# Designing a minibinder against the immunity protein CdiI

The target is CdiI, a ribonuclease toxin immunity protein from Eubacteriales, or possibly one domain of it. The binding site combines a helical face with neighboring loops and the edge of a strand.

Target sequence: MRVSEEKEKYLKLYFEYICFLGELEIGAVKQMAQSKGQGAEYISCSFDPEDEDYKEGYVTLLFWKPADDEDTMIFIENSLFYERLLEVCNAHITKNSNDKELLDGYLNQIKKDLKIS

Starting binder, 93 residues: SEVREIAKELLEKVKNEEVPIEVTKEAVFKLLMILKIEGVLDIPLEDVEDVENMSYEELKEVWEEVVEILEKNPEVEEKLRDVLERVRAVVNQ

Backbone model:
Amino acid sequence: MRVSEEKEKYLKLYFEYICFLGELEIGAVKQMAQSKGQGAEYISCSFDPEDEDYKEGYVTLLFWKPADDEDTMIFIENSLFYERLLEVCNAHITKNSNDKELLDGYLNQIKKDLKIS
Amino acid sequence: SEVREIAKELLEKVKNEEVPIEVTKEAVFKLLMILKIEGVLDIPLEDVEDVENMSYEELKEVWEEVVEILEKNPEVEEKLRDVLERVRAVVNQ
Repeated sequence: MRVSEEKEKYLKLYFEYICFLGELEIGAVKQMAQSKGQGAEYISCSFDPEDEDYKEGYVTLLFWKPADDEDTMIFIENSLFYERLLEVCNAHITKNSNDKELLDGYLNQIKKDLKIS
Repeated sequence: SEVREIAKELLEKVKNEEVPIEVTKEAVFKLLMILKIEGVLDIPLEDVEDVENMSYEELKEVWEEVVEILEKNPEVEEKLRDVLERVRAVVNQ
């Protein structure tokens, strides 16, 4: 599997994990905004400079066994991660317009932390 | 149990193709991922990924398997409750 295909696979899996039936887990986005990352025991993301796995310019996706077949660490370019996050949040807002102001606030903080102009 | 009854109710709707295929795929993806993470189902991640390409017939078979797993593994019921309740809510709206 090519590296670009592997990145897209795990990026897709991550967002499939935090969404369900067209609804985003808003608590996941809140955690990203407040803690520079989000996660449960086996599936997570991080862009916290204080994390051991931090790579400047990238969001780290972590898939631990048994969520994956092997422990997997994937580095996603900040702009690609944010672009997909924005798409998912906007889709959620289309169906749940009352969440717009809250999610826009989280997105602005995440954009700042990811150093996206 | 209540969770098993919800799963069986939804299975009948899936068998009758009364649940939209995309809703069924999302549900099956979540159910399989949870069962994999909890160690109840020993399947490769590729099998969970393949759900997006499944036919209705394949999705029916997987849902039948999930119901059987719940019957044999009552301890996992609460892990699946939210998924099953949210699917039922969408189907019954």

All structures and outcomes here come from a prediction model, so real binding may differ.

The target's helical face presents Lys9, Lys12, Leu13, Glu16 and Tyr17, followed by a loop carrying Phe20 and Leu21. Target Tyr42, Ile43 and the Pro66 to Asp69 loop complete the site. The binder engages it through helices 2, 3 and 5. Each variant is built on and compared with the reference, meaning the best design so far. Substitutions are always in the binder.

## The Phe20 patch and the Pro66 loop

The first variant changes Lys30 to Trp, Glu49 to Tyr and Arg86 to Trp. Lys30 hydrogen bonds to the backbone of target Glu16, Tyr17 and Cys19, while Glu49 and Arg86 form salt bridges with target Lys9 and Glu25, respectively. Predicted binding is much weaker. The aromatics all reach the target, but those polar bonds disappear, as does binder Glu26's hydrogen bond to target Leu21. Added bulk probably cannot replace them.

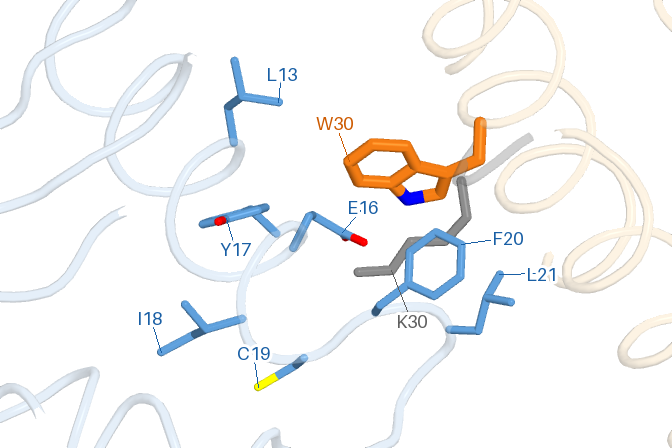
Lys30 to Trp near target Glu16, Tyr17 and Phe20, with the old side chain gray, the new one orange and target residues blue. Each close-up shows one of several predicted models, with close polar atoms joined by dashes; only those that persist from model to model count as bonds in the text.

Next come Lys36 to Ile and Leu45 to His. Lys36 lies along the target's Pro66 loop, bonding to the Pro66 backbone and pairing with Asp69. Leu45 contacts target Leu13 and Asp68, and its backbone bonds to Asp69. The pair is predicted to destabilize the complex severely. The model cannot place the binder reliably, perhaps because both grips on this loop are disturbed together.

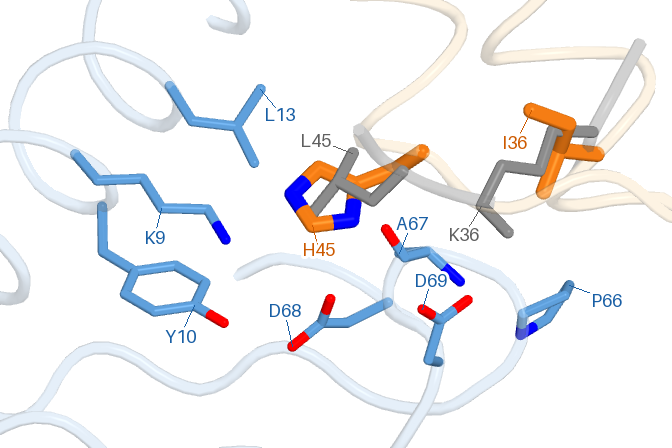
Leu45 to His and Lys36 to Ile, with target Leu13 and Pro66 to Asp69.

Val23 to Ala and Ala27 to Leu alter helix 2, where Val23 rests against target Leu21 and Ala27 grazes target Phe20. Predicted affinity is lower. Ala23 hardly reaches Leu21 and Leu27 finds no consistent partner, so a useful hydrophobic contact seems to be lost, despite new contacts elsewhere.

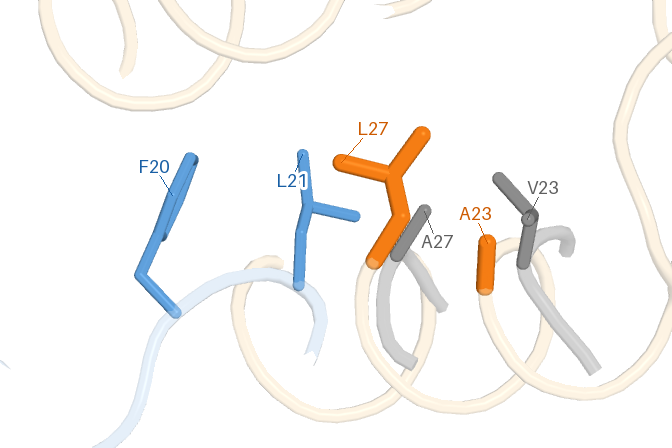
Val23 to Ala and Ala27 to Leu beside target Phe20 and Leu21.

## The charged helical face and the area around Tyr42

Ala27 to Glu, at the edge of target Phe20, accompanies Glu52 to Ala. Glu52 forms a salt bridge with target Lys12 but also sits near the like-charged target Glu16. This is a poorer predicted binder. Glu27 only brushes Phe20 and Ala52 loses touch with the target, suggesting that the bridge may be worth the nearby repulsion.

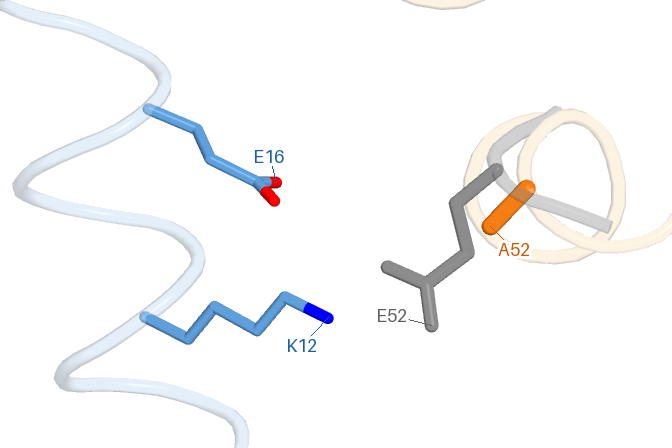
Glu52 to Ala, with target Lys12 and Glu16.

Another variant takes Phe29 to Leu and Lys36 to His. Phe29 covers target Leu13 and Glu16, and Lys36 holds the target's Pro66 loop. The modelled interface deteriorates sharply. Leu29 keeps the same partners, but the binder shifts, His36 meets target Trp64, and both Lys36's and Leu45's bonds to target Asp69 are gone. Histidine, shorter and mostly neutral, probably cannot do lysine's job here.

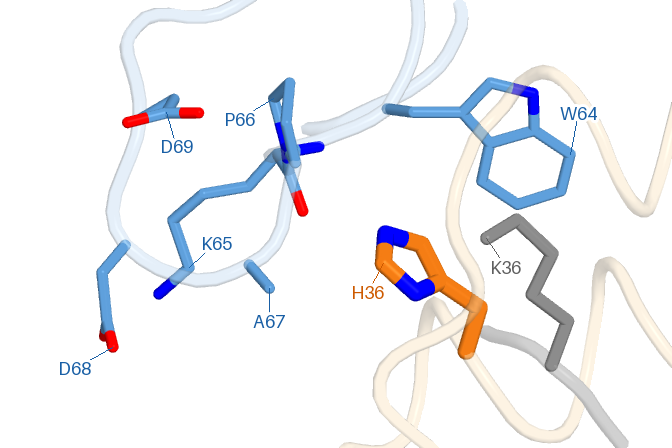
Lys36 to His, with target Trp64 and Pro66 to Asp69.

Glu49 to Asp and Glu52 to Lys alter the residues paired with target Lys9 and Lys12. Predicted binding is weaker. Both bridges vanish, leaving Asp49 near target Glu16 and Lys52 near Lys12. These like-charge pairings are a plausible cause.

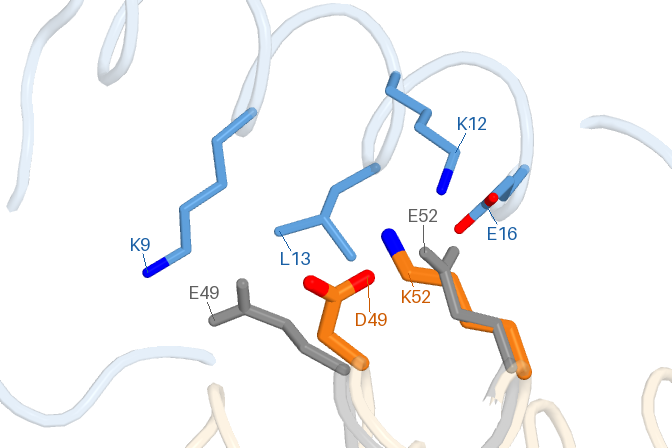
Glu49 to Asp and Glu52 to Lys facing target Lys9, Lys12 and Glu16.

Ile37 to Met is tried with Val83 to Ile. Ile37 touches target Tyr42 and Ala67, and Val83 sits against target Phe20. Together they are predicted to stabilize the complex, and this becomes the reference. Met37 additionally reaches target Tyr17 and Ile43, while Ile83 stays on Phe20. Binder Met33 and Val90 also pick up target Ala67 and Leu21, respectively. Methionine's flexible length probably fills this hollow better, though Ile83 may share the credit.

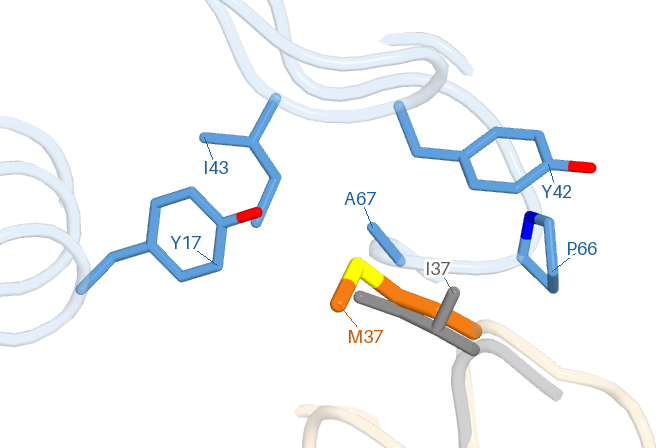
Ile37 to Met among target Tyr17, Tyr42, Ile43 and Ala67.

## Helix 2 and its neighbors across the site

With Met37 and Ile83 in place, the next substitutions are Ala27 to Ile and Lys30 to Gln. Ala27 skims target Phe20, while Lys30 both contacts that ring and bonds to the adjacent backbone. Predicted affinity is far lower. Gln30 preserves the hydrogen bonds but leaves Phe20, and Ile27 meets target Leu21, which binder Val23 no longer touches. Hydrogen bonds alone appear insufficient, though crowding by Ile27 could also be responsible.

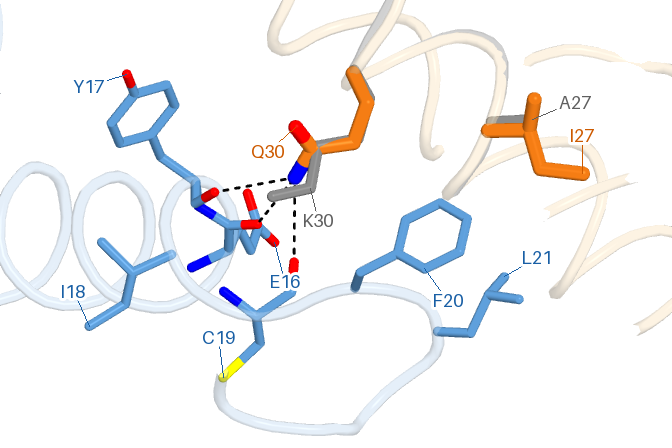
Lys30 to Gln and Ala27 to Ile along target Glu16 to Leu21.

Glu26 to Gln is combined with Leu45 to Pro. Glu26 lies against target Phe20 and Leu21 and bonds to the Leu21 backbone, while Leu45 links target Leu13 with Asp68 and Asp69. The result is a far poorer predicted binder, with no trustworthy docked arrangement. Proline lacks a backbone NH and can distort helices, making it a likely suspect, but Gln26 is not tested alone.

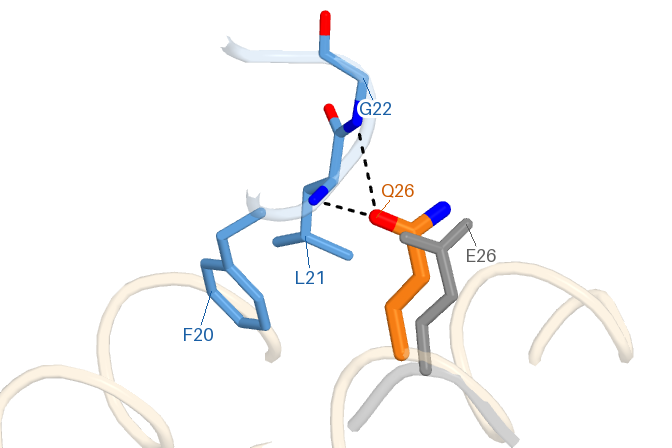
Glu26 to Gln beside target Phe20, Leu21 and Gly22.

Phe29 to Leu returns, now with Glu49 to Lys. The original residues cover target Leu13 and Glu16 and pair with target Lys9, respectively. Predicted binding weakens greatly. Leu29 retains only Glu16, and Lys49 scarcely reaches the target. Reduced cover over Leu13 and a reversed charge opposite Lys9 probably both contribute.

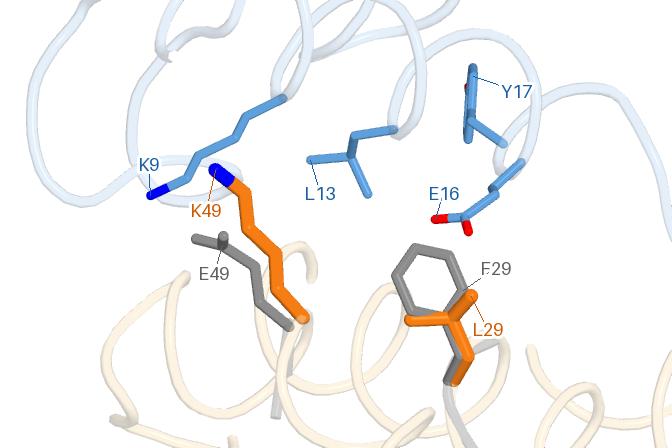
Glu49 to Lys and Phe29 to Leu, with target Lys9, Leu13 and Glu16.

Glu26 to Leu, Phe29 to Met and Met37 to Leu span helix 2. The outgoing residues engage, in order, target Phe20 and Leu21, the Leu13 face, and the hollow at Tyr42. These are predicted to destabilize the complex greatly. Leu26 loses the backbone bond, Met29 only grazes target Glu16, and Leu37 gains target Pro66 but gives up Tyr17 and Ile43. Shape and reach seem to matter beyond simple hydrophobicity.

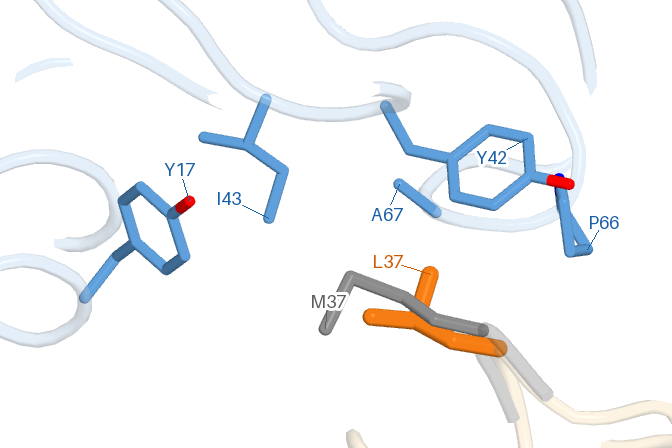
Met37 to Leu, with target Tyr17, Tyr42, Ile43 and Pro66.

The following variant changes Lys30 to His and Gly39 to Lys. Lys30 bonds to the target backbone beside Phe20, whereas Gly39, in a binder loop, has no lasting contact. The modelled interface improves, and both substitutions join the reference. His30 keeps the bonds to target Glu16 and Cys19 and lies against Tyr17 and Phe20, while Lys39 reaches target Pro66. Histidine may succeed by combining the hydrogen bonding that Trp lost with the Phe20 contact that Gln lost, although Lys39's share is unknown.

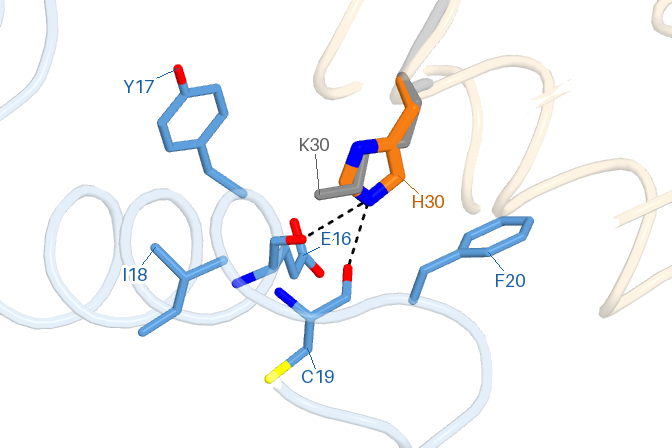
Lys30 to His near target Glu16, Tyr17, Cys19 and Phe20.

## Helices 3 and 5 and the rim of the site

On that background, Leu45 to Gln is paired with Arg86 to Met. Leu45 contacts target Leu13 and Asp68, and Arg86 rests on target Phe20. Predicted affinity drops steeply. Met86 keeps Phe20 and adds target Glu23. Gln45 retains only the backbone bond to target Asp69, and binder Lys36 loses target Ala67 and Asp68. Leucine's nonpolar side chain may brace this whole corner.

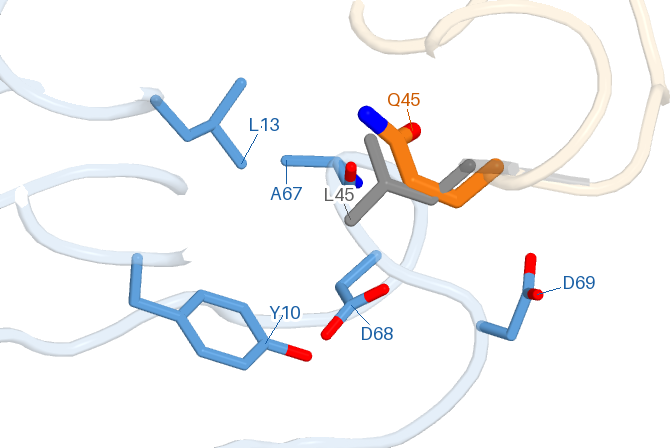
Leu45 to Gln, with target Leu13, Asp68 and Asp69.

Glu49 to Asp and Glu52 to Asp shorten the partners of target Lys9 and Lys12, while Ile83 to Phe enlarges a contact with target Phe20. This is a much poorer predicted binder. Asp49 switches its bridge to Lys12, Asp52 forms none, and both lie near target Glu16. Phe83 stays on Phe20, but binder Ala27 loses it. Glutamate's extra reach probably matters, and the ring may add crowding.

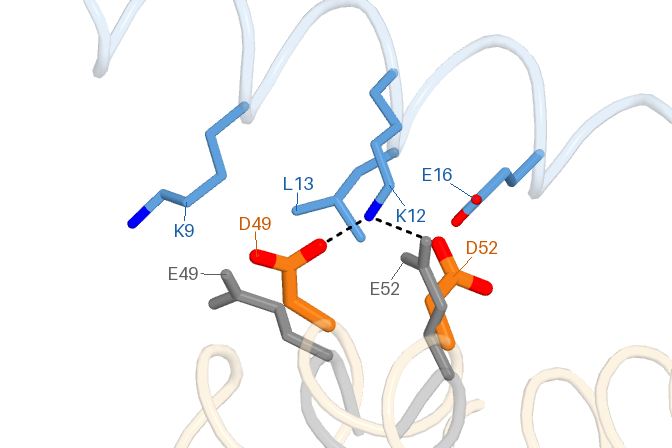
Glu49 to Asp and Glu52 to Asp near target Lys9, Lys12 and Glu16.

Glu49 to Lys is also tried with Arg86 to Phe, replacing the partner of target Lys9 and a neighbor of target Phe20. The modelled interface deteriorates markedly. Phe86 touches both Phe20 and target Leu21, but Lys49 makes only glancing contact. Losing the Lys9 bridge is a likely cause, as every replacement of Glu49 so far removes it.

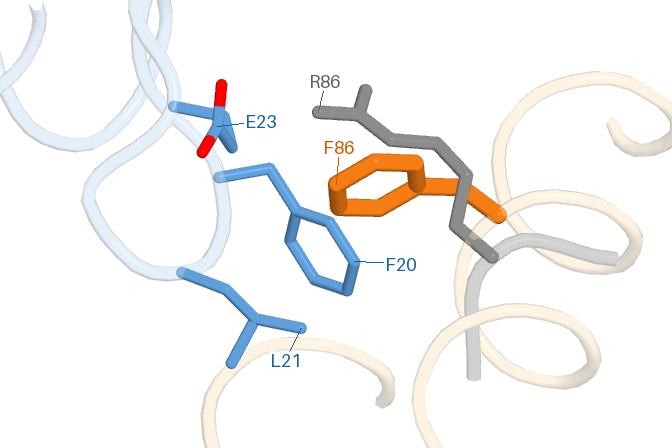
Arg86 to Phe beside target Phe20, Leu21 and Glu23.

Met33 to Val, Ile83 to Phe and Arg86 to Leu come next. Met33 lightly touches target Tyr17 and Ala67, and the other two flank target Phe20. Predicted binding is far weaker. Phe83 and Leu86 remain on Phe20, and Val33 contacts Tyr17 while binder Met37 loses it. These modest changes do not explain so large a drop.

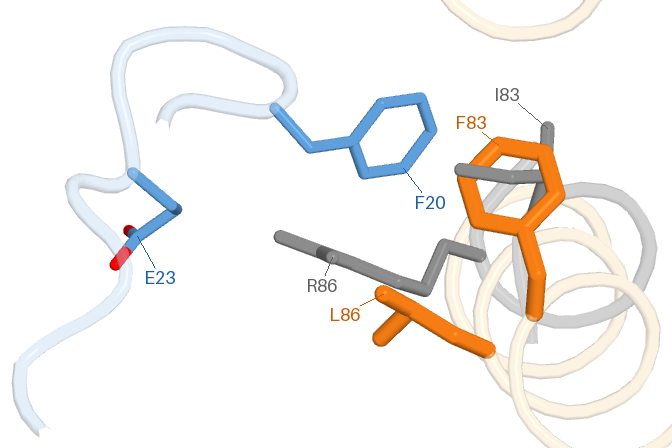
Arg86 to Leu and Ile83 to Phe, with target Phe20 and Glu23.

Val23 to Ile and Ile83 to Tyr enlarge the residues against target Leu21 and Phe20, respectively. Predicted affinity is lower. Both keep their partners, and binder His30 gains a bond to the target Tyr17 backbone. However, binder Glu26 and Ala27 lose Phe20, and Glu26's bond to Leu21 breaks. The added bulk may displace helix 2.

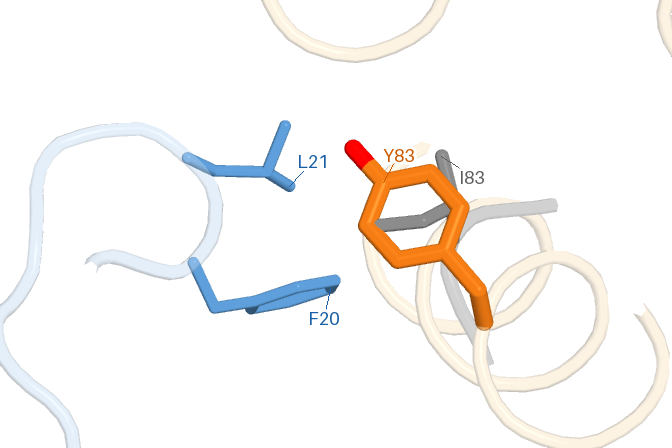
Ile83 to Tyr near target Phe20 and Leu21.

Lys25 to Arg, Lys39 to Arg and Arg86 to Lys all preserve positive charge. Lys25 has no regular target partner, Lys39 touches target Pro66, and Arg86 contacts target Phe20. Predicted binding is stronger, and all three are kept. Arg39 holds Pro66 and adds a hydrogen bond to target Tyr42, while Lys86 stays on Phe20 and Arg25 remains uninvolved. The longer reach of arginine at 39 is the clearest candidate, though it is not isolated.

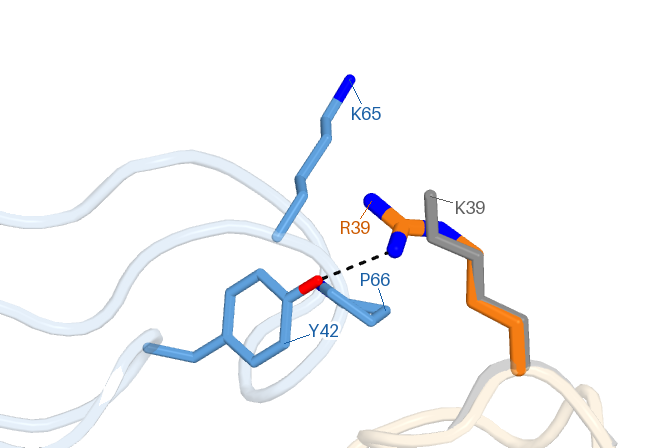
Lys39 to Arg, with target Tyr42, Lys65 and Pro66.

## The whole interface

That last variant is the best overall, a far better predicted binder than the start, with a confidently modelled interface. It carries Arg25, His30, Met37, Arg39, Ile83 and Lys86.

Final sequence: SEVREIAKELLEKVKNEEVPIEVTREAVFHLLMILKMERVLDIPLEDVEDVENMSYEELKEVWEEVVEILEKNPEVEEKLRDILEKVRAVVNQ

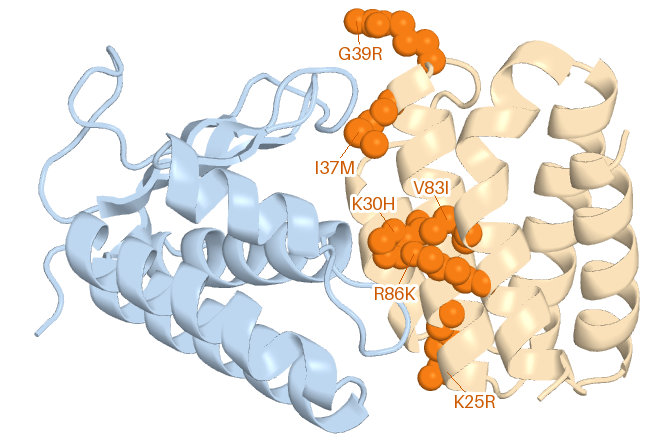
The final complex, with the target pale blue, the binder pale orange and side chains that differ from the start as orange spheres.

Because substitutions come in groups, preferences at individual positions remain inferences. Around target Phe20 and Leu21, the predictions favor binder Val23, a small Ala27, an aliphatic Ile83 with Val87 alongside, and a long, positive side chain at 86. Glu26 supplies a hydrogen bond to the target backbone, and position 30 does best when it combines such bonds with contact against Phe20, as histidine does.

On the target's helical face, they favor binder Phe29 and Leu45 over Leu13, and full-length glutamates at 49 and 52 opposite Lys9 and Lys12. Toward target Tyr42 and the Pro66 loop, they favor Lys36 to pair with Asp69, a flexible Met37 to fill the hollow, and Arg39 to bond to Tyr42.

The predictions argue against shortening or reversing the glutamates at 49 and 52, enlarging position 27, and placing aromatics at 83 or 86. Above all, they favor leaving Lys36 and Leu45 intact, since every variant that replaces either is a far poorer predicted binder.